User: What is the starting design, and how does it sit on its target?

Target: MKSLYKILAVQNQNAKKYFQNYKFYVKEIKKMLKENFKDVKVYVFGSVVRDDYRPDSDIDILIVSNEIPESLFEQAKIKVMIKKMFEDAPFEIHITNFVQYESWYKRFIKENYIEINDEN

Starting binder: MVKEIIKRQKKLFKKDEPDDKEIESLKNELKALGNKELLTSFFEQLLYYYPGKEEEIEKSYKEALKEIQ

Here is the predicted structure of the unmutated complex.
């Protein structure tokens, strides 16, 4: 019987590469999103940016676009697409528009975020 | 009660073949709870597990939304 301990150990090892190289993986996500949403901006925030994450932490990704549908179901389809790109990654996907980003997300994630672009 | 629903959902989707009866049970409990965000999260998991059934899942989601509105 393969134990839960062995499954958890494999998951932690796989997650480590995403924490150590998150900019690379999130840049690939942005490239995919830009194929359909030209205005998209992508940010990473939280413990991974502060370099104080734990093995069971999430990597919080904020996607900002006015071209992504506001429908929760359409956004769920986009989140599934992203999760399928890196199935073992501990990504937490947040989708918003520029109005909500400027009015409260930007203030909430202040100094603990970076923008993912071609030069990062 | 919400924590128990979330725990059952996690247990359900850890299996290679999620139980159809439990899927329907959780869907009904989430509809009764009336929480649109939790319902959407559950349907997101269905989309992940059943990529060939998107149209069927969307129809079921829209029906469930009507029942809680």
């Amino acid at each position: 019987m393969k134990s839960l301990y062995k499954i958890l150990a494999v998951q932690n090892q796989n997650a480590k590469k995403y924490f150590q190289n998150y900019k690379f993986y999130v840049k690939e996500i942005k490239k995919m999103l830009k194929e359909n949403f030209k205005d998209v901006k992508v940010y990473v925030f939280g413990s991974v940016v502060r370099d104080d994450y734990r093995p069971d932490s999430d990597i919080d990704i904020l996607i900002v676009s006015n071209e992504i549908p506001e429908s929760l179901f359409e956004q769920a389809k986009i989140k599934v697409m992203i999760k399928k790109m890196f199935e073992d990654a501990p990504f937490e996907i947040h989708i918003t528009n520029f109005v909500q980003y400027e009015s409260w997300y930007k203030r909430f994630i202040k100094e603990n975020y970076i923008e993912i672009n071609d030069e990062n | 009660m919400v924590k128990e629903i979330i725990k059952r959902q996690k247990k359900l989707f850890k299996k290679d073949e999620p139980d159809d009866k439990e899927i329907e049970s959780l869907k009904n409990e989430l509809k009764a709870l009336g929480n649109k965000e939790l319902l959407t999260s559950f349907f997101e998991q269905l989309l992940y597990y059943y990529p060939g059934k998107e149209e069927e899942i969307e129809k079921s989601y829209k029906e469930a939304l009507k029942e809680i509105q």

Expert: It is a 69-residue minibinder against a nucleotidyltransferase domain-containing protein from an Elusimicrobiota bacterium. Its third and fourth helices lie against a mostly helical stretch of the target, where hydrophobic Leu72, Phe73, Ala76 and Val80 sit among lysines. Residues numbered 72 and above are always the target's. All structures and outcomes here are computed predictions about the interface, not measurements.

User: Binder Thr40, in helix 3, rests against target Leu72. What does Thr40→Trp do?

Expert: The design ranks lower, and its placement on the target becomes uncertain. The large indole may not fit where a small threonine does.

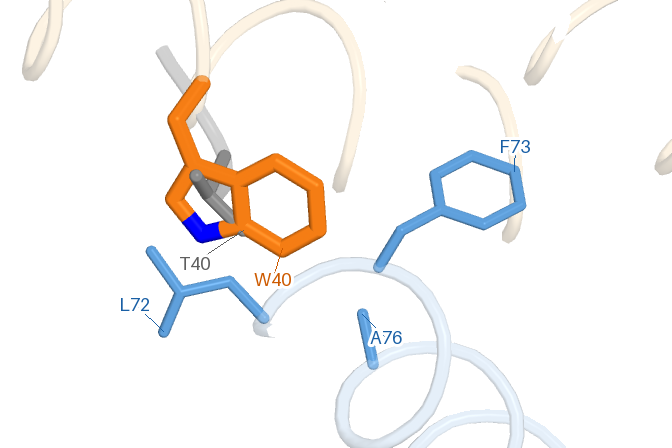
Thr40→Trp near Leu72, Phe73 and Ala76, with the old side chain gray, the new one orange and target residues blue. In every panel, a dashed line is a polar contact in that particular model; the description keeps to bonds found in a majority of the models.

User: And Glu44→Ala with Tyr48→Trp? Glu44 touches target Ala76 and Lys79 and forms a salt bridge with Lys83. Tyr48 lies against Val80, Lys83 and Lys84, hydrogen-bonding to the Lys84 backbone.

Expert: The pair is predicted to be damaging, with no reliable binding mode. Alanine cannot form the salt bridge and tryptophan lacks tyrosine's hydroxyl, so either could be responsible.

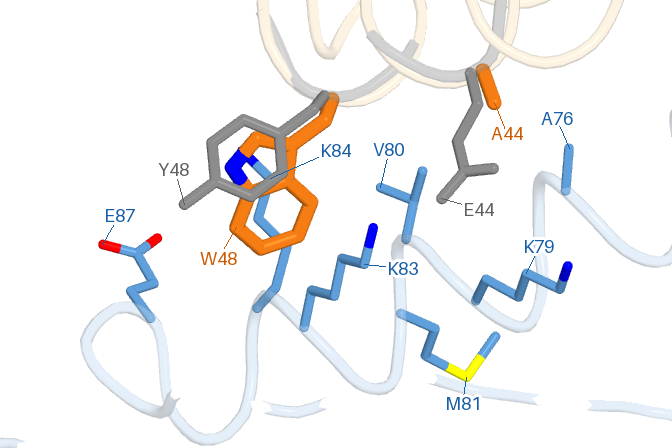
Glu44→Ala and Tyr48→Trp, overlaid on the earlier pose, near target Ala76, Val80, Lys83 and Lys84.

User: Glu37, also in helix 3, has no lasting target contact. What about Glu37→Gln?

Expert: It is predicted to be tolerated, ranking about the same, and is not kept. Glutamine only grazes target Leu72, and removing the charge seems to matter little.

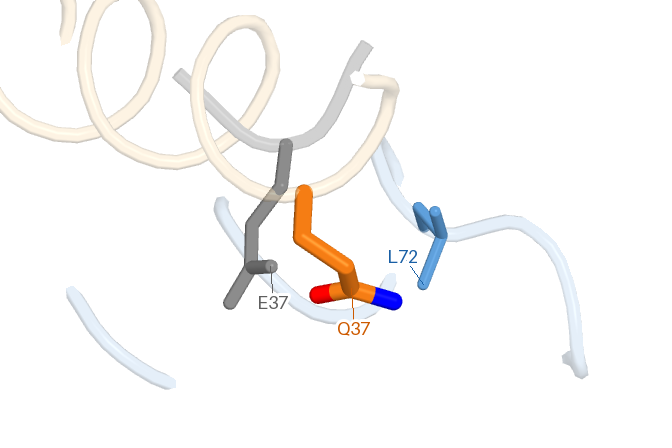
Glu37→Gln beside target Leu72.

User: What about Thr40→Phe with Glu44→Leu, replacing the Leu72 neighbor and the Lys83 partner?

Expert: This design ranks lower and cannot be placed with confidence. Crowding at position 40 or the missing salt bridge could each outweigh the added hydrophobic surface.

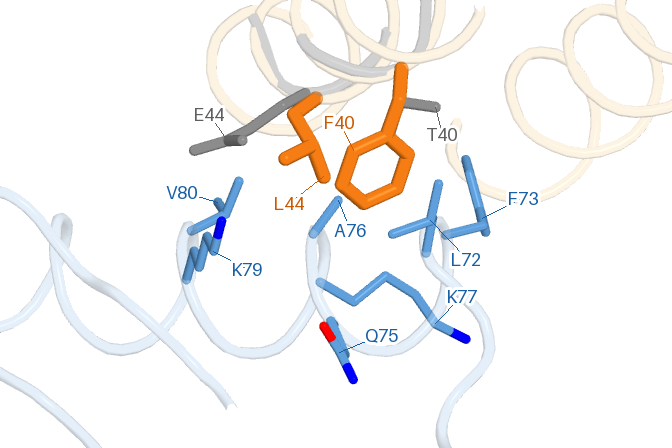
Thr40→Phe and Glu44→Leu, overlaid on the earlier pose, near target Leu72, Phe73, Ala76 and Lys79.

User: Glu54, in helix 4, forms a salt bridge with target Lys77. How does Glu54→Arg fare alongside Tyr48→Lys, at the Val80 contact?

Expert: Together they are predicted to be damaging, leaving the docking unclear. Both put positive charge near target lysines, so repulsion is plausible.

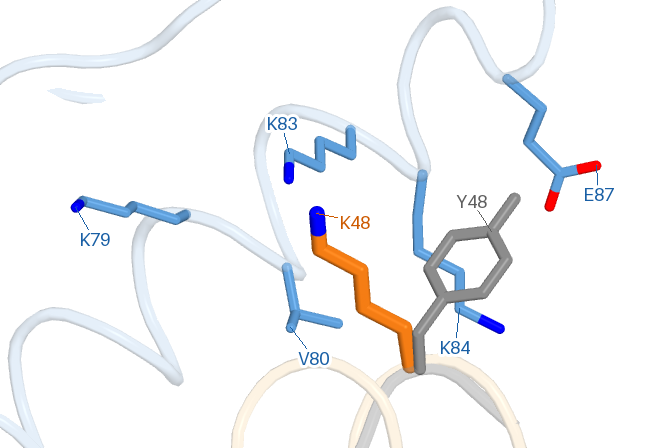
Tyr48→Lys, overlaid on the earlier pose, near target Val80, Lys83 and Lys84.

User: Ser41, in helix 3, makes no regular contact with the target. What does Ser41→Asp do?

Expert: It ranks higher and becomes the working design. Aspartate makes no regular contact either, so contacts don't explain the gain. Its negative charge may suit the lysine-rich surface from a distance.

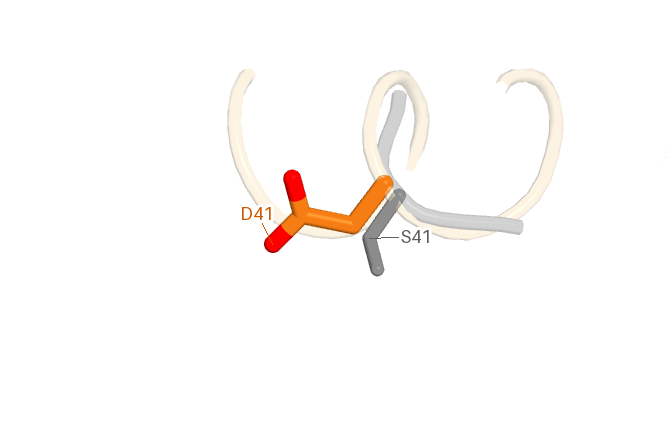
Ser41→Asp, with no target residue close enough to draw.

User: Leu47, in helix 3, now touches target Phe73 and Lys77, and Tyr61, in helix 4, touches Phe73. What about Leu47→Phe with Tyr61→Phe?

Expert: The design ranks far lower, with no dependable pose. A ring at 47 may crowd the middle of the interface, though the hydroxyl lost at 61 could also matter.

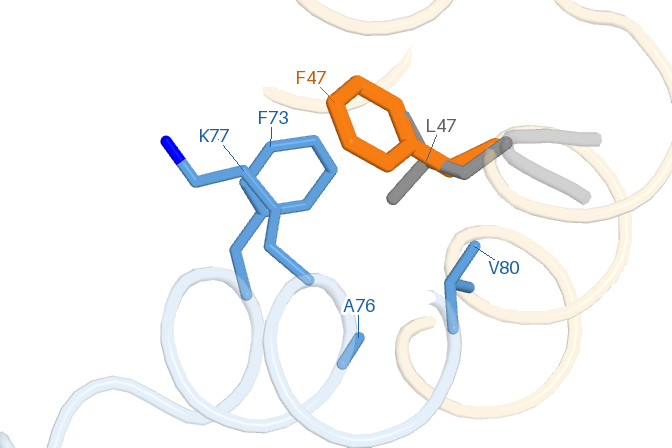
Leu47→Phe, overlaid on the earlier pose, near target Phe73, Ala76, Lys77 and Val80.

User: And Phe43→Gly with Glu58→Arg? Phe43, in helix 3, stays off the target, while Glu58, in helix 4, touches Phe73 near the like-charged Glu74.

Expert: These swaps are predicted to be severely damaging, and the binder's position is unresolved. Arginine might complement Glu74, but it also brings positive charge toward Lys77, and glycine may weaken the binder's helix and core.

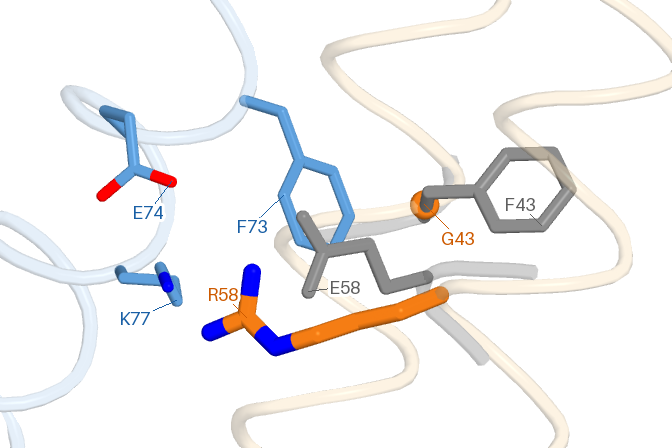
Phe43→Gly and Glu58→Arg, overlaid on the earlier pose, near target Phe73, Glu74 and Lys77.

User: What about Tyr48→Phe with Tyr61→Arg, at the contacts with target Lys84 and Phe73?

Expert: That design ranks much lower and has no trustworthy placement. Phenylalanine lacks the hydroxyl that probably bonds to Lys84, and arginine replaces a ring against Phe73. Their effects cannot be separated.

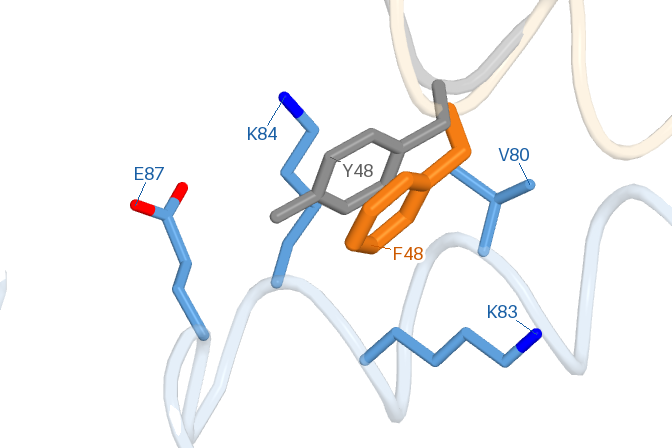
Tyr48→Phe, overlaid on the earlier pose, near target Val80, Lys83, Lys84 and Glu87.

User: How does Leu47→Ile do alone, at the contact with target Phe73 and Lys77?

Expert: It is predicted to be very damaging, and the pose becomes doubtful. Isoleucine is the same size but branches closer to the backbone, suggesting that this position needs leucine's shape as well as its hydrophobicity.

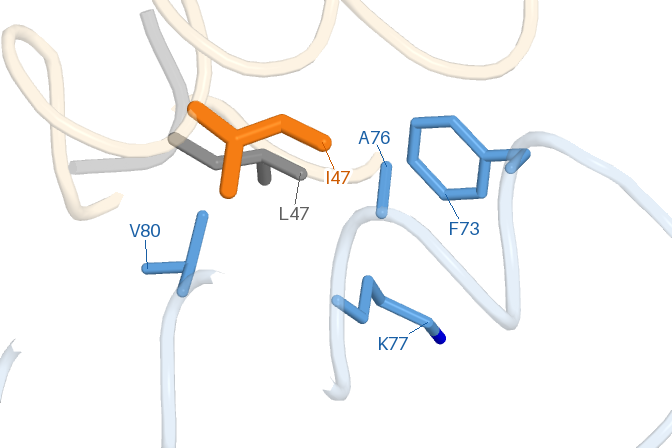
Leu47→Ile near target Phe73, Ala76, Lys77 and Val80.

User: And Phe43→Leu, at a position off the target, with Glu54→Trp, replacing the Lys77 partner?

Expert: The design ranks lower. Leu43 reaches Phe73, and Trp54 lies against Lys77 without a salt bridge. Glu44 trades its packing on Lys79 for a salt bridge, while Tyr48 loses its packing on Lys83 and binder Ile57 leaves Phe73. The losses apparently outweigh the gains.

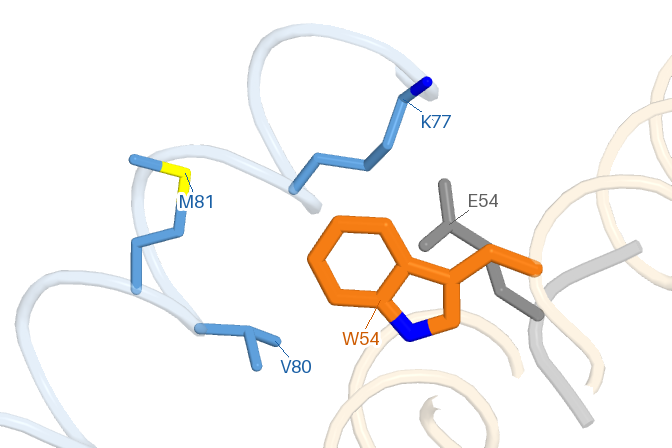
Glu54→Trp near target Lys77, Val80 and Met81.

User: Glu37 still has no lasting contact. What does Glu37→Phe do?

Expert: This swap is predicted to be advantageous and joins the working design. The ring settles against target Leu72, probably burying hydrophobic surface that glutamine hardly reached.

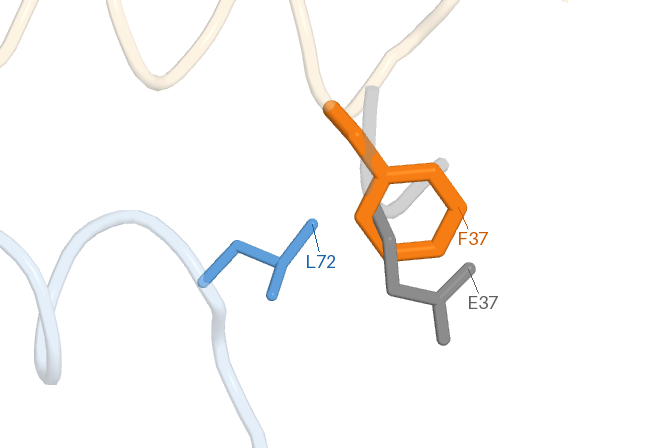
Glu37→Phe beside target Leu72.

User: Gln9, in helix 1, sits away from the target. What about Gln9→Met?

Expert: The ranking is essentially unchanged, and the swap is not kept. Methionine makes no contact either.

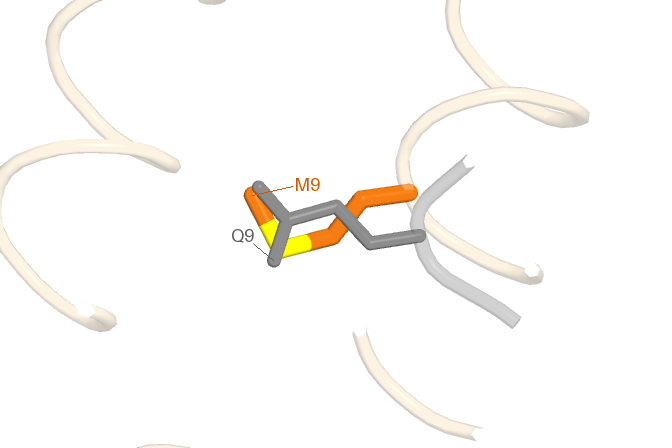
Gln9→Met, with no target residue in drawing range.

User: And Pro18→Leu, in a loop off the interface, with Tyr61→His, against target Phe73?

Expert: The pair ranks higher, and both swaps carry forward. His61 keeps the Phe73 contact with a smaller ring, and Leu18 stays clear of the target. The contacts don't reveal which helps.

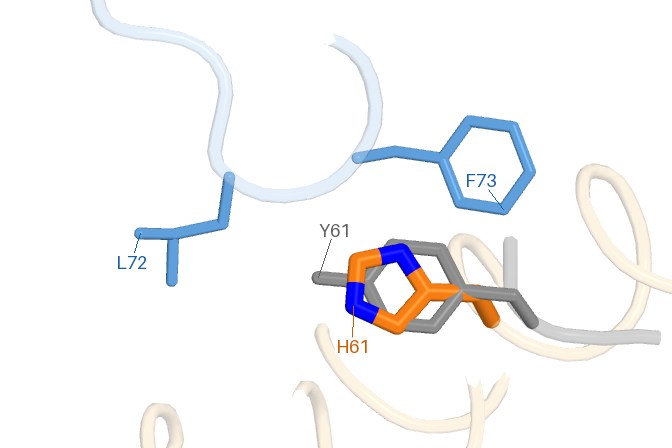
Tyr61→His near target Leu72 and Phe73.

User: Lys36, in helix 3, leans on target Leu72. What about Lys36→Arg with Glu54→Ala, at the Lys77 salt bridge?

Expert: The design ranks far lower. Arg36 only brushes Leu72, and Ala54 loses Lys77 and just skims Phe73. The missing salt bridge is a likely contributor, as every design lacking it ranks lower, though always with a second swap.

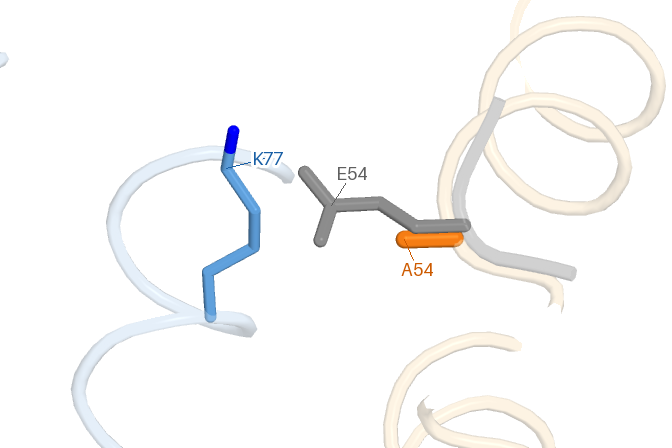
Glu54→Ala beside target Lys77.

User: Tyr49, in helix 3, has no stable target contact, and Ile57, in helix 4, touches Phe73. How do Tyr49→Arg and Ile57→Leu fare?

Expert: They are predicted to be advantageous, and both enter the working design. Leu57 still meets Phe73, while Arg49 stays off the target. Leucine may fit the ring or the helix better, but neither swap can take sole credit.

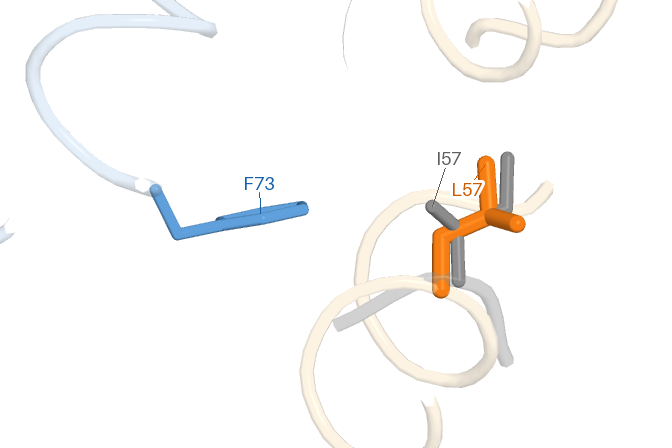
Ile57→Leu beside target Phe73.

User: What about Val2→Lys, in helix 1, away from the interface?

Expert: It is predicted to be tolerated, with no real gain, so valine stays. The lysine does not engage the target.

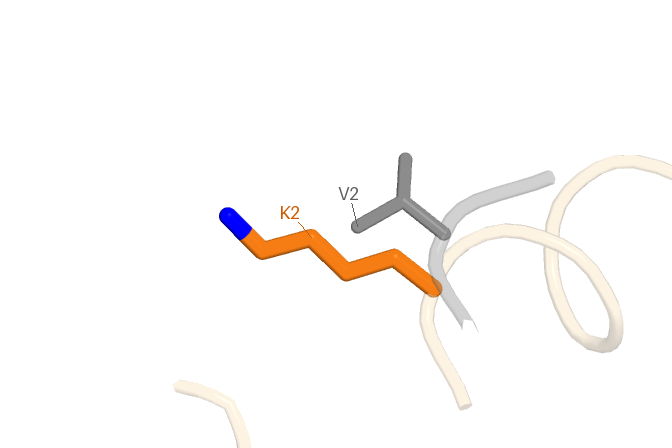
Val2→Lys, with no target residue near enough to show.

User: And Thr40→Met, against target Leu72, with Glu58→Asp, against Phe73 and near Glu74?

Expert: This design ranks lower. Met40 reaches Phe73 and Ala76 as well as Leu72, and Asp58 keeps both the Phe73 contact and the like charge near Glu74. Extra contact does not guarantee a better fit: methionine may crowd the site, or the shorter aspartate may pack less well.

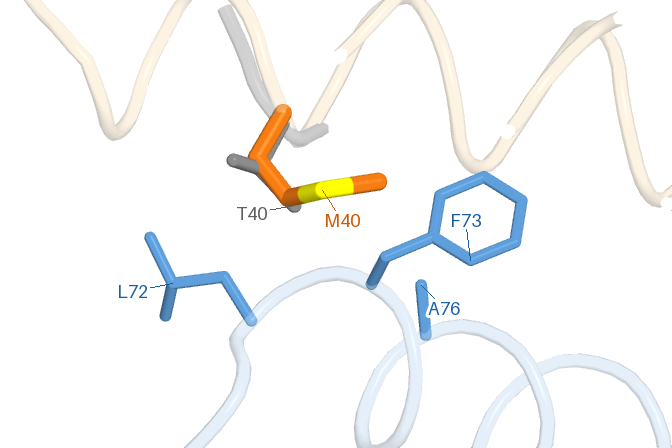
Thr40→Met near target Leu72, Phe73 and Ala76.

User: Which design ranks highest overall?

Expert: The one carrying Pro18→Leu, Glu37→Phe, Ser41→Asp, Tyr49→Arg, Ile57→Leu and Tyr61→His. It ranks far higher than the start, with a confidently predicted interface.

Final binder: MVKEIIKRQKKLFKKDELDDKEIESLKNELKALGNKFLLTDFFEQLLYRYPGKEEELEKSHKEALKEIQ

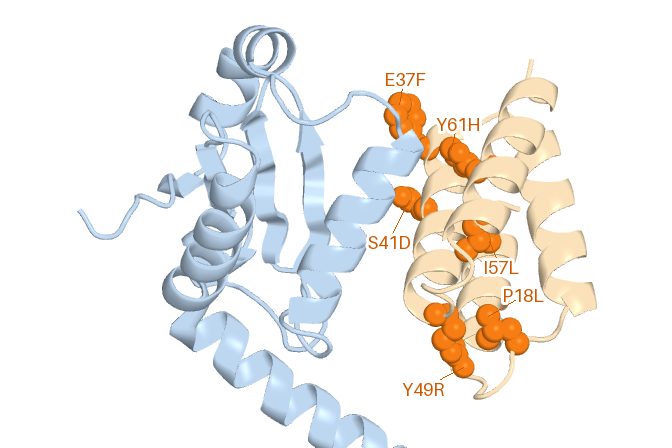
The final complex, with the target pale blue, the binder pale orange and side chains that differ from the start as orange spheres.

User: So what does this target want from a binder?

Expert: The predictions favor close hydrophobic packing flanked by acids that meet the target's lysines. Target Leu72 is covered by binder Lys36, a phenylalanine at 37 and a small threonine at 40. Target Phe73 is met by Leu57, Glu58 and His61. Position 47, which ends up against Lys77 and Val80, favors leucine even over isoleucine, and aspartate is preferred to serine at 41 despite making no steady contact.

The predictions also favor keeping Glu44 for Lys83, Glu54 for Lys77, and Tyr48 for Val80 and the Lys84 backbone, although that evidence comes from paired swaps. They argue against bulk at 40, reshaping 47, giving up either salt bridge, and placing positive charge directly opposite the target's lysines.